# A nanobody against thioredoxin

The target was thioredoxin, a small protein that reduces disulfide bonds in other proteins. The site comprised its Trp-Cys-Ser-Pro-Cys motif and the neighbouring loops.

Target sequence: MASNVTDKSFEEEVLKSDLPVLVDFWAEWCSPCRMLTPIIEEISKDLESKVKVLKMNIDENPEIPSKYGIRSIPTVMLFKNGEQKDTKVGLHQKNSLIEWINNNI

Starting nanobody: EVQLVESGGRLVRTGGSLRLSCAASGFTFSDYEMGWFRQAPGKEREVVAAINSDGSDPWHADFVKGRFTISRDNAKNTVYLQMNSLKPEDTAVYYCAARRSNEELTLDPRDRYWGQGTQVTVSS

In silico complex, binder last:
């Protein structure tokens, strides 16, 4: 199960991470977010040594989503070496996300 | 004009049951994910339950799981919340909400609709 990240822990867990970080921005009132969750969990297992996978509930943590211009959910965002590298919006299939991750890490 | 009208809130005793209804008009109901929220005095509004546009993915918050059940009837443009085993901490104004359902959900507040709320009071 991917760990949660908060407005307060984001700098330490995402920006200062030694591994690339995939952040899944989600909310409970979001059917496509719930459909993406098992896909994200599979990716977390499959790429365990290559990418750190975190989830951020945007209803509980409004500051970081606003800072990075999140306008819709689900949104997944890749960070590497403290920098945002790329973003995907909406529900995507597992193979598409893995290819995207590998191309950006 | 979009309208969401909640009904069914009243005073009930602990352990009692209530069924809330929310009648929707002014939009294509079957295109919208529906939710129930609640707000107690001095507290932030919190999501209680949600259901996708075709009714196939009901979801309930942990603090109501096993006690509350969300459902919808797209032929009647109505979403329901069946509330069983009520506790005093369930006392709140309950709001119906609608948000357009697609592969992604916009966070723009103008794309969300809210009802006026219905008061539920649970006495000890």
């Amino acid at each position: 199960m991917a760990s949660n990240v908060t407005d307060k822990s984001f700098e330490e867990e995402v920006l200062k991470s030694d591994l690339p970080v995939l952040v899944d921005f989600w909310a409970e009132w979001c059917s496509p977010c719930r459909m993406l969750t098992p896909i994200i969990e599979e990716i977390s297992k499959d790429l365990e040594s290559k990418v750190k996978v975190l989830k951020m509930n945007i209803d509980e943590n409004p500051e970081i989503p606003s800072k990075y211009g999140i306008r819709s959910i689900p949104t997944v965002m890749l960070f590497k070496n403290g920098e945002q590298k790329d973003t995907k919006v909406g529900l995507h299939q597992k193979n598409s996300l893995i290819e995207w991750i590998n191309n950006n890490i | 004009e979009v309208q969401l009208v909640e009904s069914g809130g009243r005073l009930v005793r602990t352990g009692g049951s209530l069924r809330l209804s929310c009648a929707a008009s002014g939009f294509t109901f079957s295109d919208y994910e529906m939710g129930w929220f609640r707000q107690a005095p001095g507290k932030e509004r919190e999501v209680v339950a949600a259901i996708n546009s075709d009714g196939s993915d009901p979801w309930h918050a942990d603090f109501v799981k096993g006690r509350f059940t969300i459902s919808r009837d797209n032929a009647k443009n109505t979403v329901y919340l069946q509330m069983n085993s009520l506790k005093p901490e369930d006392t709140a104004v309950y709001y119906c909400a609608a948000r357009r359902s697609n592969e992604e959900l916009t966070l723009d507040p103008r794309d969300r609709y809210w009802g006026q709320g219905t008061q539920v009071t649970v006495s000890s």

Structures were computed rather than measured, and every outcome came from comparing predicted interfaces. Residues were numbered sequentially along each chain, without an antibody scheme.

In the starting model, the nanobody surrounded target Trp29 and paired two acidic side chains with target Arg34. Its third complementarity-determining region (CDR3) made backbone hydrogen bonds with target Arg71, Ile73 and Leu91. Each candidate was made from the parent sequence, meaning the best design up to that point.

## Leu107Glu

Glutamate replaced CDR3 Leu107, which lay against target Ile58 and the stretch from Ile70 to Ile73. Predicted binding deteriorated, and the parent sequence was kept. The candidate could not be placed reliably on the target, probably because a charge was poorly tolerated among three isoleucines.

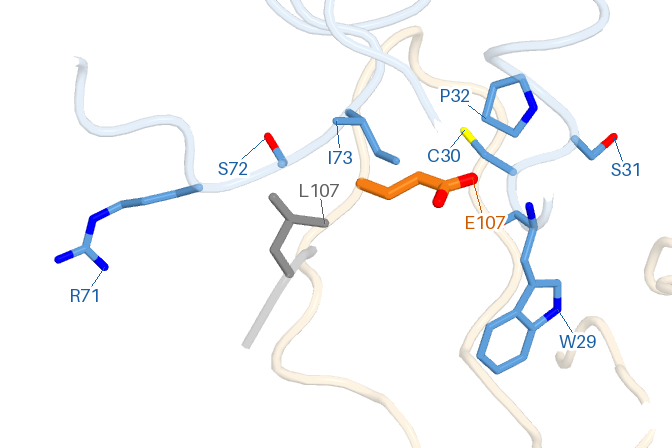
Leu107Glu laid onto the parent's pose near target Arg71 to Ile73, with the old side chain gray, the new one orange and target residues blue. These views use one predicted model apiece and draw its polar contacts as dashes; the description keeps to bonds found in a majority of the models.

## Glu104Gly

This change removed the side chain of CDR3 Glu104, which rested on target Val89. Of the two designs, the better predicted binder was the parent sequence. No dependable binding geometry emerged. Glycine may have both given up the valine contact and loosened the loop.

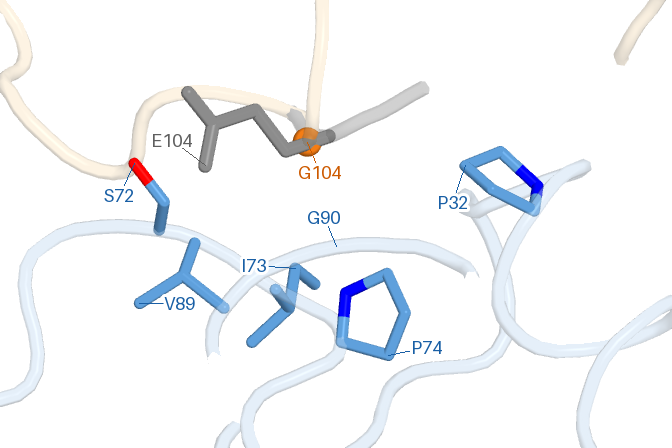
Glu104Gly with target Pro74, Val89 and Gly90.

## Trp59Arg

Arginine replaced CDR2 Trp59, whose ring contacted target Glu28 and Arg34. Next to the parent sequence, the candidate was predicted to bind worse. Its position on the target was uncertain. A flexible cation was plausibly a poor substitute for a ring beside a target arginine.

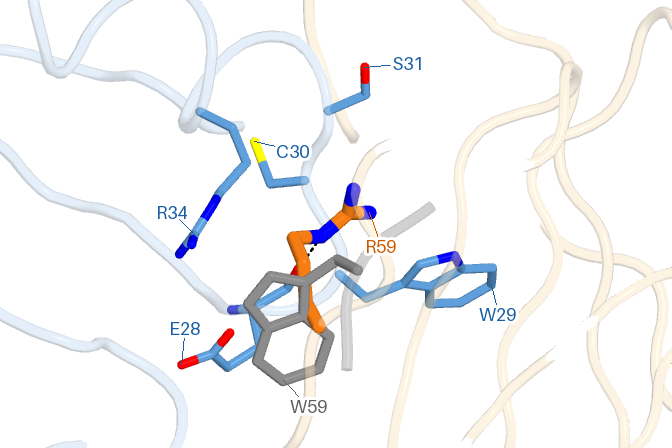
Trp59Arg with target Glu28, Trp29 and Arg34.

## Ala97Trp

Ala97, at the base of CDR3, touched target Trp29 and was enlarged to tryptophan. Modelled binding weakened. The prediction settled on no clear arrangement, suggesting that the bulky ring took space needed by the target's own tryptophan.

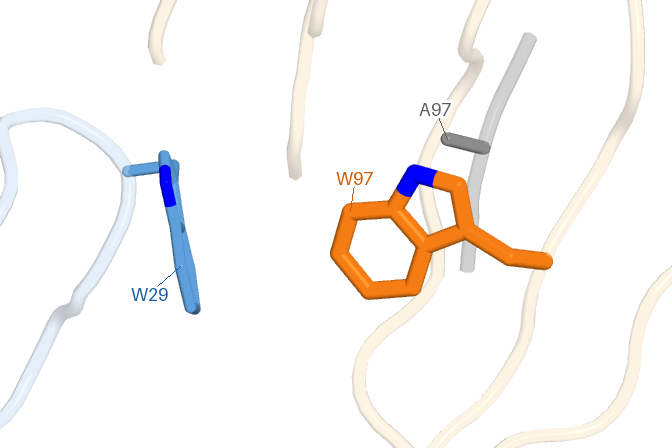
Ala97Trp with target Trp29.

## Leu107Phe

Phenylalanine took the place of binder Leu107 among target Ile58, Ile70 and Ile73. Between parent sequence and candidate, the prediction favored the parent. The new complex was poorly defined. Hydrophobicity alone seemed insufficient, perhaps because a flat ring fitted less well than a branched chain.

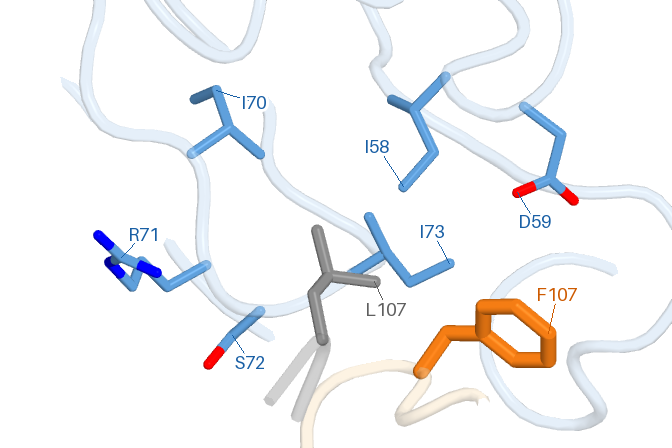
Leu107Phe with target Ile58, Ile70 and Ile73.

## Leu105Ile

CDR3 Leu105, which covered target Cys30 and Pro32 and shared a backbone hydrogen bond with target Ile73, became isoleucine. Compared with the parent sequence, the candidate was expected to bind better, and it was carried forward. The contacts were unchanged and did not explain the gain, although branching nearer the backbone might have steadied the loop.

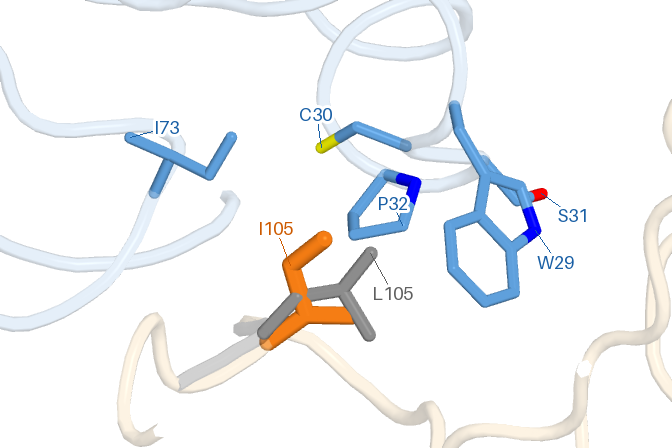
Leu105Ile with target Cys30, Pro32 and Ile73.

## Asn102Gly

Glycine replaced CDR3 Asn102, which only grazed target Pro32. Computed binding improved, and the candidate became the parent sequence. Glycine was equally peripheral, while binder Val47 gained contact with target Glu28 and binder Glu33 lost its packing against target Ser31. The benefit may have come from a backbone turn that glycine adopted more easily.

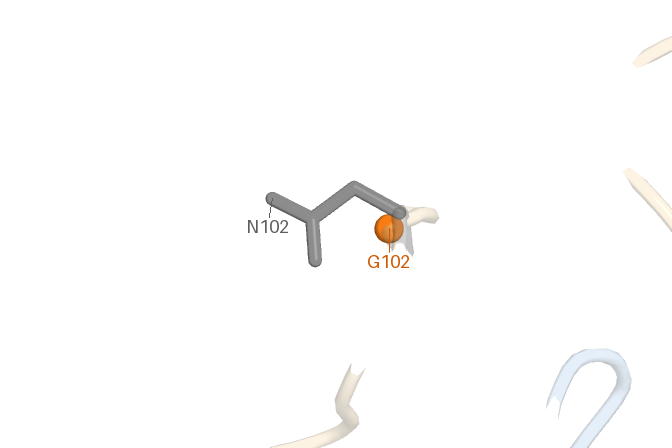
Asn102Gly, with no target residue near enough to draw.

## Trp59Lys

Lysine was substituted for binder Trp59, the ring lying against target Glu28 and Arg34. Of the pair, the parent sequence was the stronger predicted binder. Lysine reached Arg34 but no longer packed against Glu28. As with arginine, lost ring surface and a like charge near Arg34 were the probable costs.

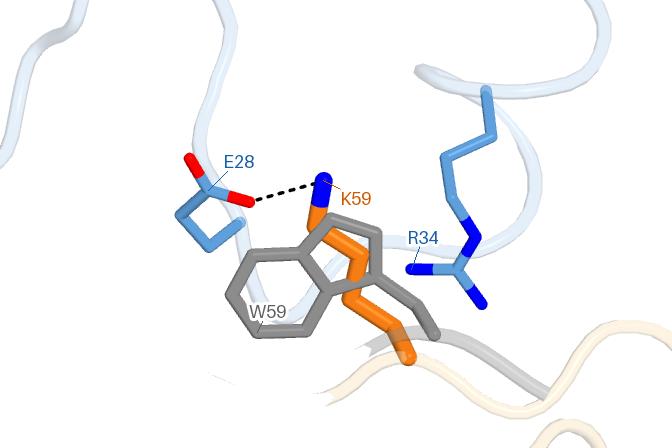
Trp59Lys with target Glu28 and Arg34.

## Leu107Ser

Binder Leu107, seated against the target's three isoleucines, was shortened to serine. Beside the parent sequence, this candidate was predicted to bind far worse. No trustworthy placement was found. A small polar group presumably left the hydrophobic patch uncovered, which may also have unsettled the backbone bond to target Arg71.

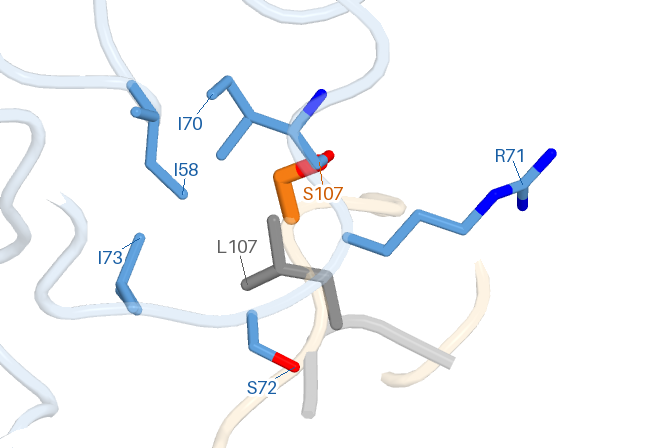
Leu107Ser with target Ile58 and Ile70 to Ile73.

## Arg99Leu

CDR3 Arg99, which leaned on target Trp29 and hydrogen-bonded to its backbone, was changed to leucine. Predicted binding declined. Leucine made no lasting target contact, and Trp29 exchanged binder Phe37 and Ala50 for Val47 and Trp59, while binder Asp62 approached the like-charged target Glu28. Arginine's hydrogen bond, which a leucine side chain cannot supply, had probably helped keep the partners in register.

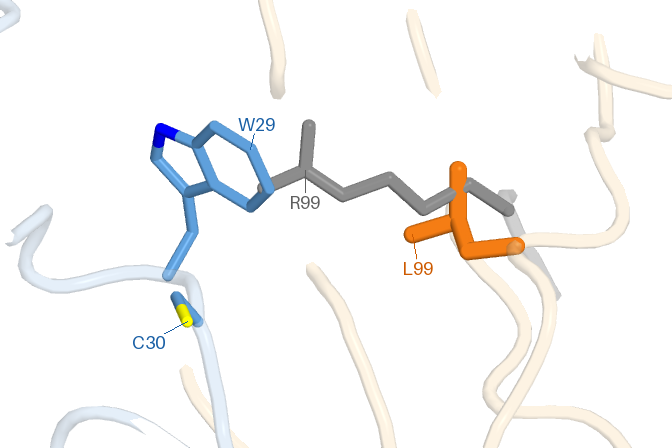
Arg99Leu with target Trp29 and Cys30.

## Trp59Tyr

Tyrosine replaced binder Trp59 alongside target Glu28 and Arg34. Neither design was clearly the better predicted binder, so the parent sequence stayed. Tyrosine kept both contacts. Together with the arginine and lysine candidates, this suggested that an aromatic face mattered more than the particular ring.

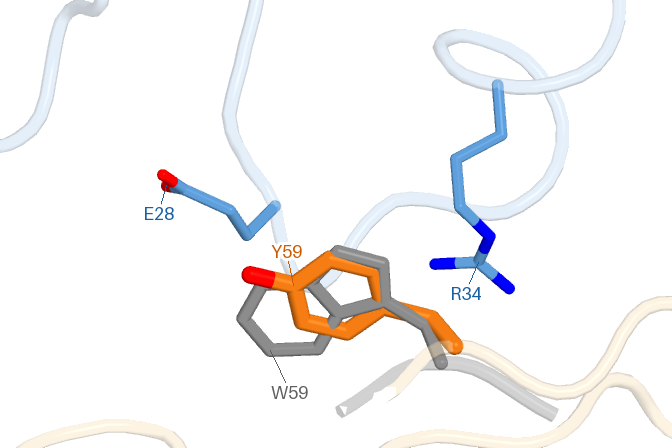
Trp59Tyr with target Glu28 and Arg34.

## Ile105Tyr

Binder Ile105, resting on target Cys30 and Pro32, became tyrosine. Relative to the parent sequence, the candidate bound better in the model and was adopted. Tyrosine preserved these contacts and the backbone bond to target Ile73, while binder Glu33 picked up packing with target Ser31 and a salt bridge with target Arg34. Aromatic rings often stack well on proline, which may have contributed here.

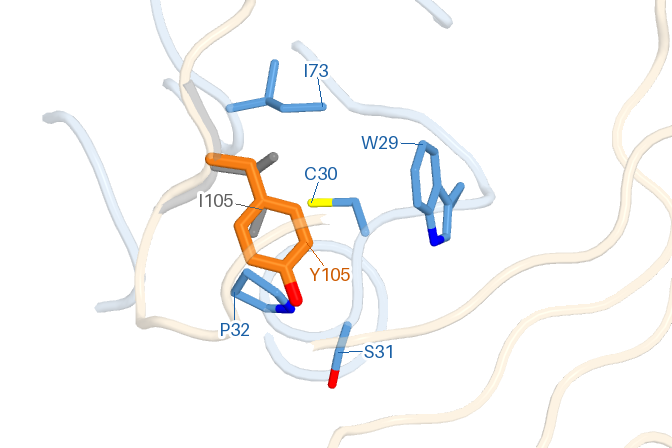
Ile105Tyr with target Cys30, Pro32 and Ile73.

## Gly102Ile

Isoleucine replaced binder Gly102, which scarcely reached target Pro32. Computed binding deteriorated sharply. Isoleucine added no real contact, and binder Asp57 lost a backbone hydrogen bond to target Arg34. A branched residue probably resisted the loop shape that glycine allowed, consistent with glycine's earlier advantage over asparagine.

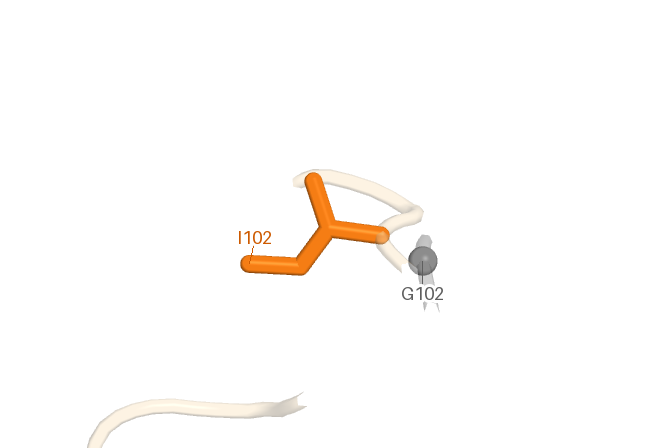
Gly102Ile, with no target residue near enough to draw.

## Thr106Ser

CDR3 Thr106, which brushed target Arg71 and Ser72, was trimmed to serine. Of the two, the candidate was the better predicted binder and became the parent sequence. Serine remained marginal to the interface, but binder Leu107 gained contact with target Ser72, and binder Glu33 gained a hydrogen bond to the backbone of target Cys30. Losing the methyl group may have let the loop settle more closely.

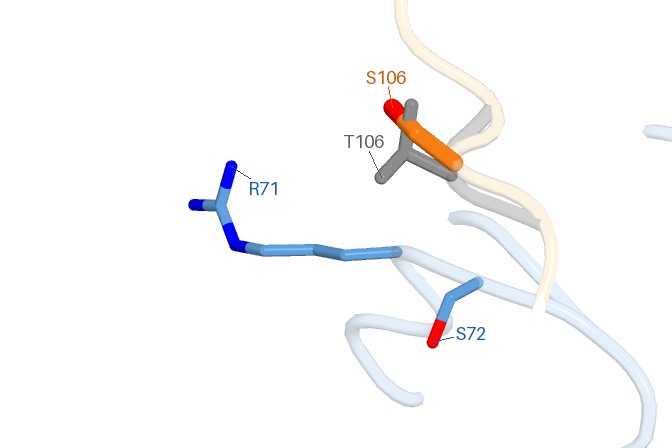
Thr106Ser with target Arg71 and Ser72.

## Arg112Ile

CDR3 Arg112, which flanked target Trp29 in the parent sequence, became isoleucine. Against that parent, the candidate was expected to bind worse. Isoleucine held no consistent target contact, and binder Glu33 lost its interactions with target Trp29 and Cys30. New contacts elsewhere, including binder Trp59 and Tyr105 with Trp29, did not compensate. The shorter side chain apparently lacked the necessary reach.

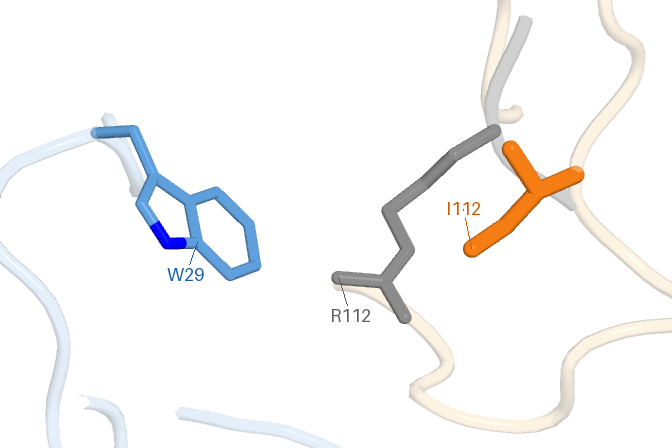
Arg112Ile with target Trp29.

## Glu33Asp

Aspartate replaced CDR1 Glu33, which touched target Trp29, hydrogen-bonded to the backbone of target Cys30 and Ser31, and formed a salt bridge with target Arg34. Predicted binding fell steeply. Aspartate made no stable target contact, and Trp29 slipped from binder Phe37, Ala50 and Ala97 toward Val47 and Trp59. Since the charge was unchanged, the loss of one methylene group had likely put the network out of reach.

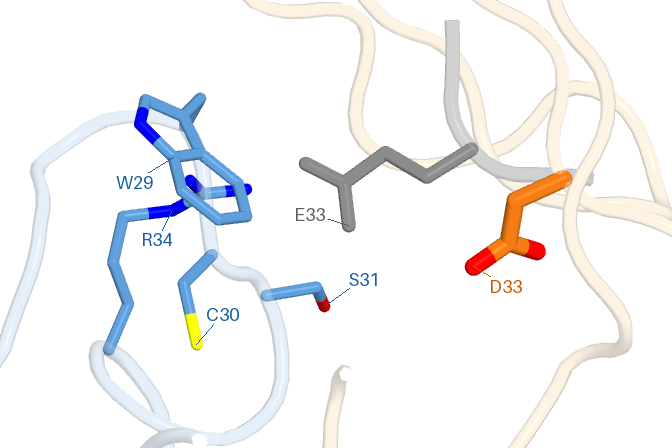
Glu33Asp with target Trp29, Cys30, Ser31 and Arg34.

## The resulting design and the target's preferences

The best design carried Asn102Gly + Leu105Tyr + Thr106Ser. It was predicted to bind far better than the start, with a confidently modelled interface.

Final nanobody: EVQLVESGGRLVRTGGSLRLSCAASGFTFSDYEMGWFRQAPGKEREVVAAINSDGSDPWHADFVKGRFTISRDNAKNTVYLQMNSLKPEDTAVYYCAARRSGEEYSLDPRDRYWGQGTQVTVSS

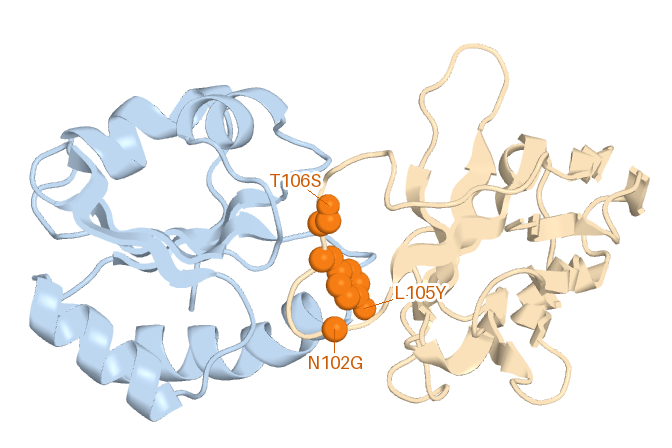
The final complex, with the target pale blue, the binder pale orange and side chains that differ from the start as orange spheres.

The predictions favored a binder that enclosed target Trp29 with Phe37, Ala50, a small residue at 97 and long arginines at 99 and 112. They favored glutamate's full reach at binder position 33, which engaged the backbone of target Cys30 and Ser31 and joined binder Asp57 in pairing with target Arg34. Either tryptophan or tyrosine served at binder position 59.

Along CDR3, the preferred arrangement combined backbone hydrogen bonds from positions 103, 105 and 107 with Glu104 on target Val89, tyrosine at 105 over target Cys30 and Pro32, and leucine at 107 among the target's isoleucines. Glycine at 102 and serine at 106 were favored despite little direct contact.

The predictions argued against a cation at binder position 59, bulk at 97 or 102, shorter side chains at 33, 99, 104 or 112, and an acidic, small polar or aromatic residue at 107.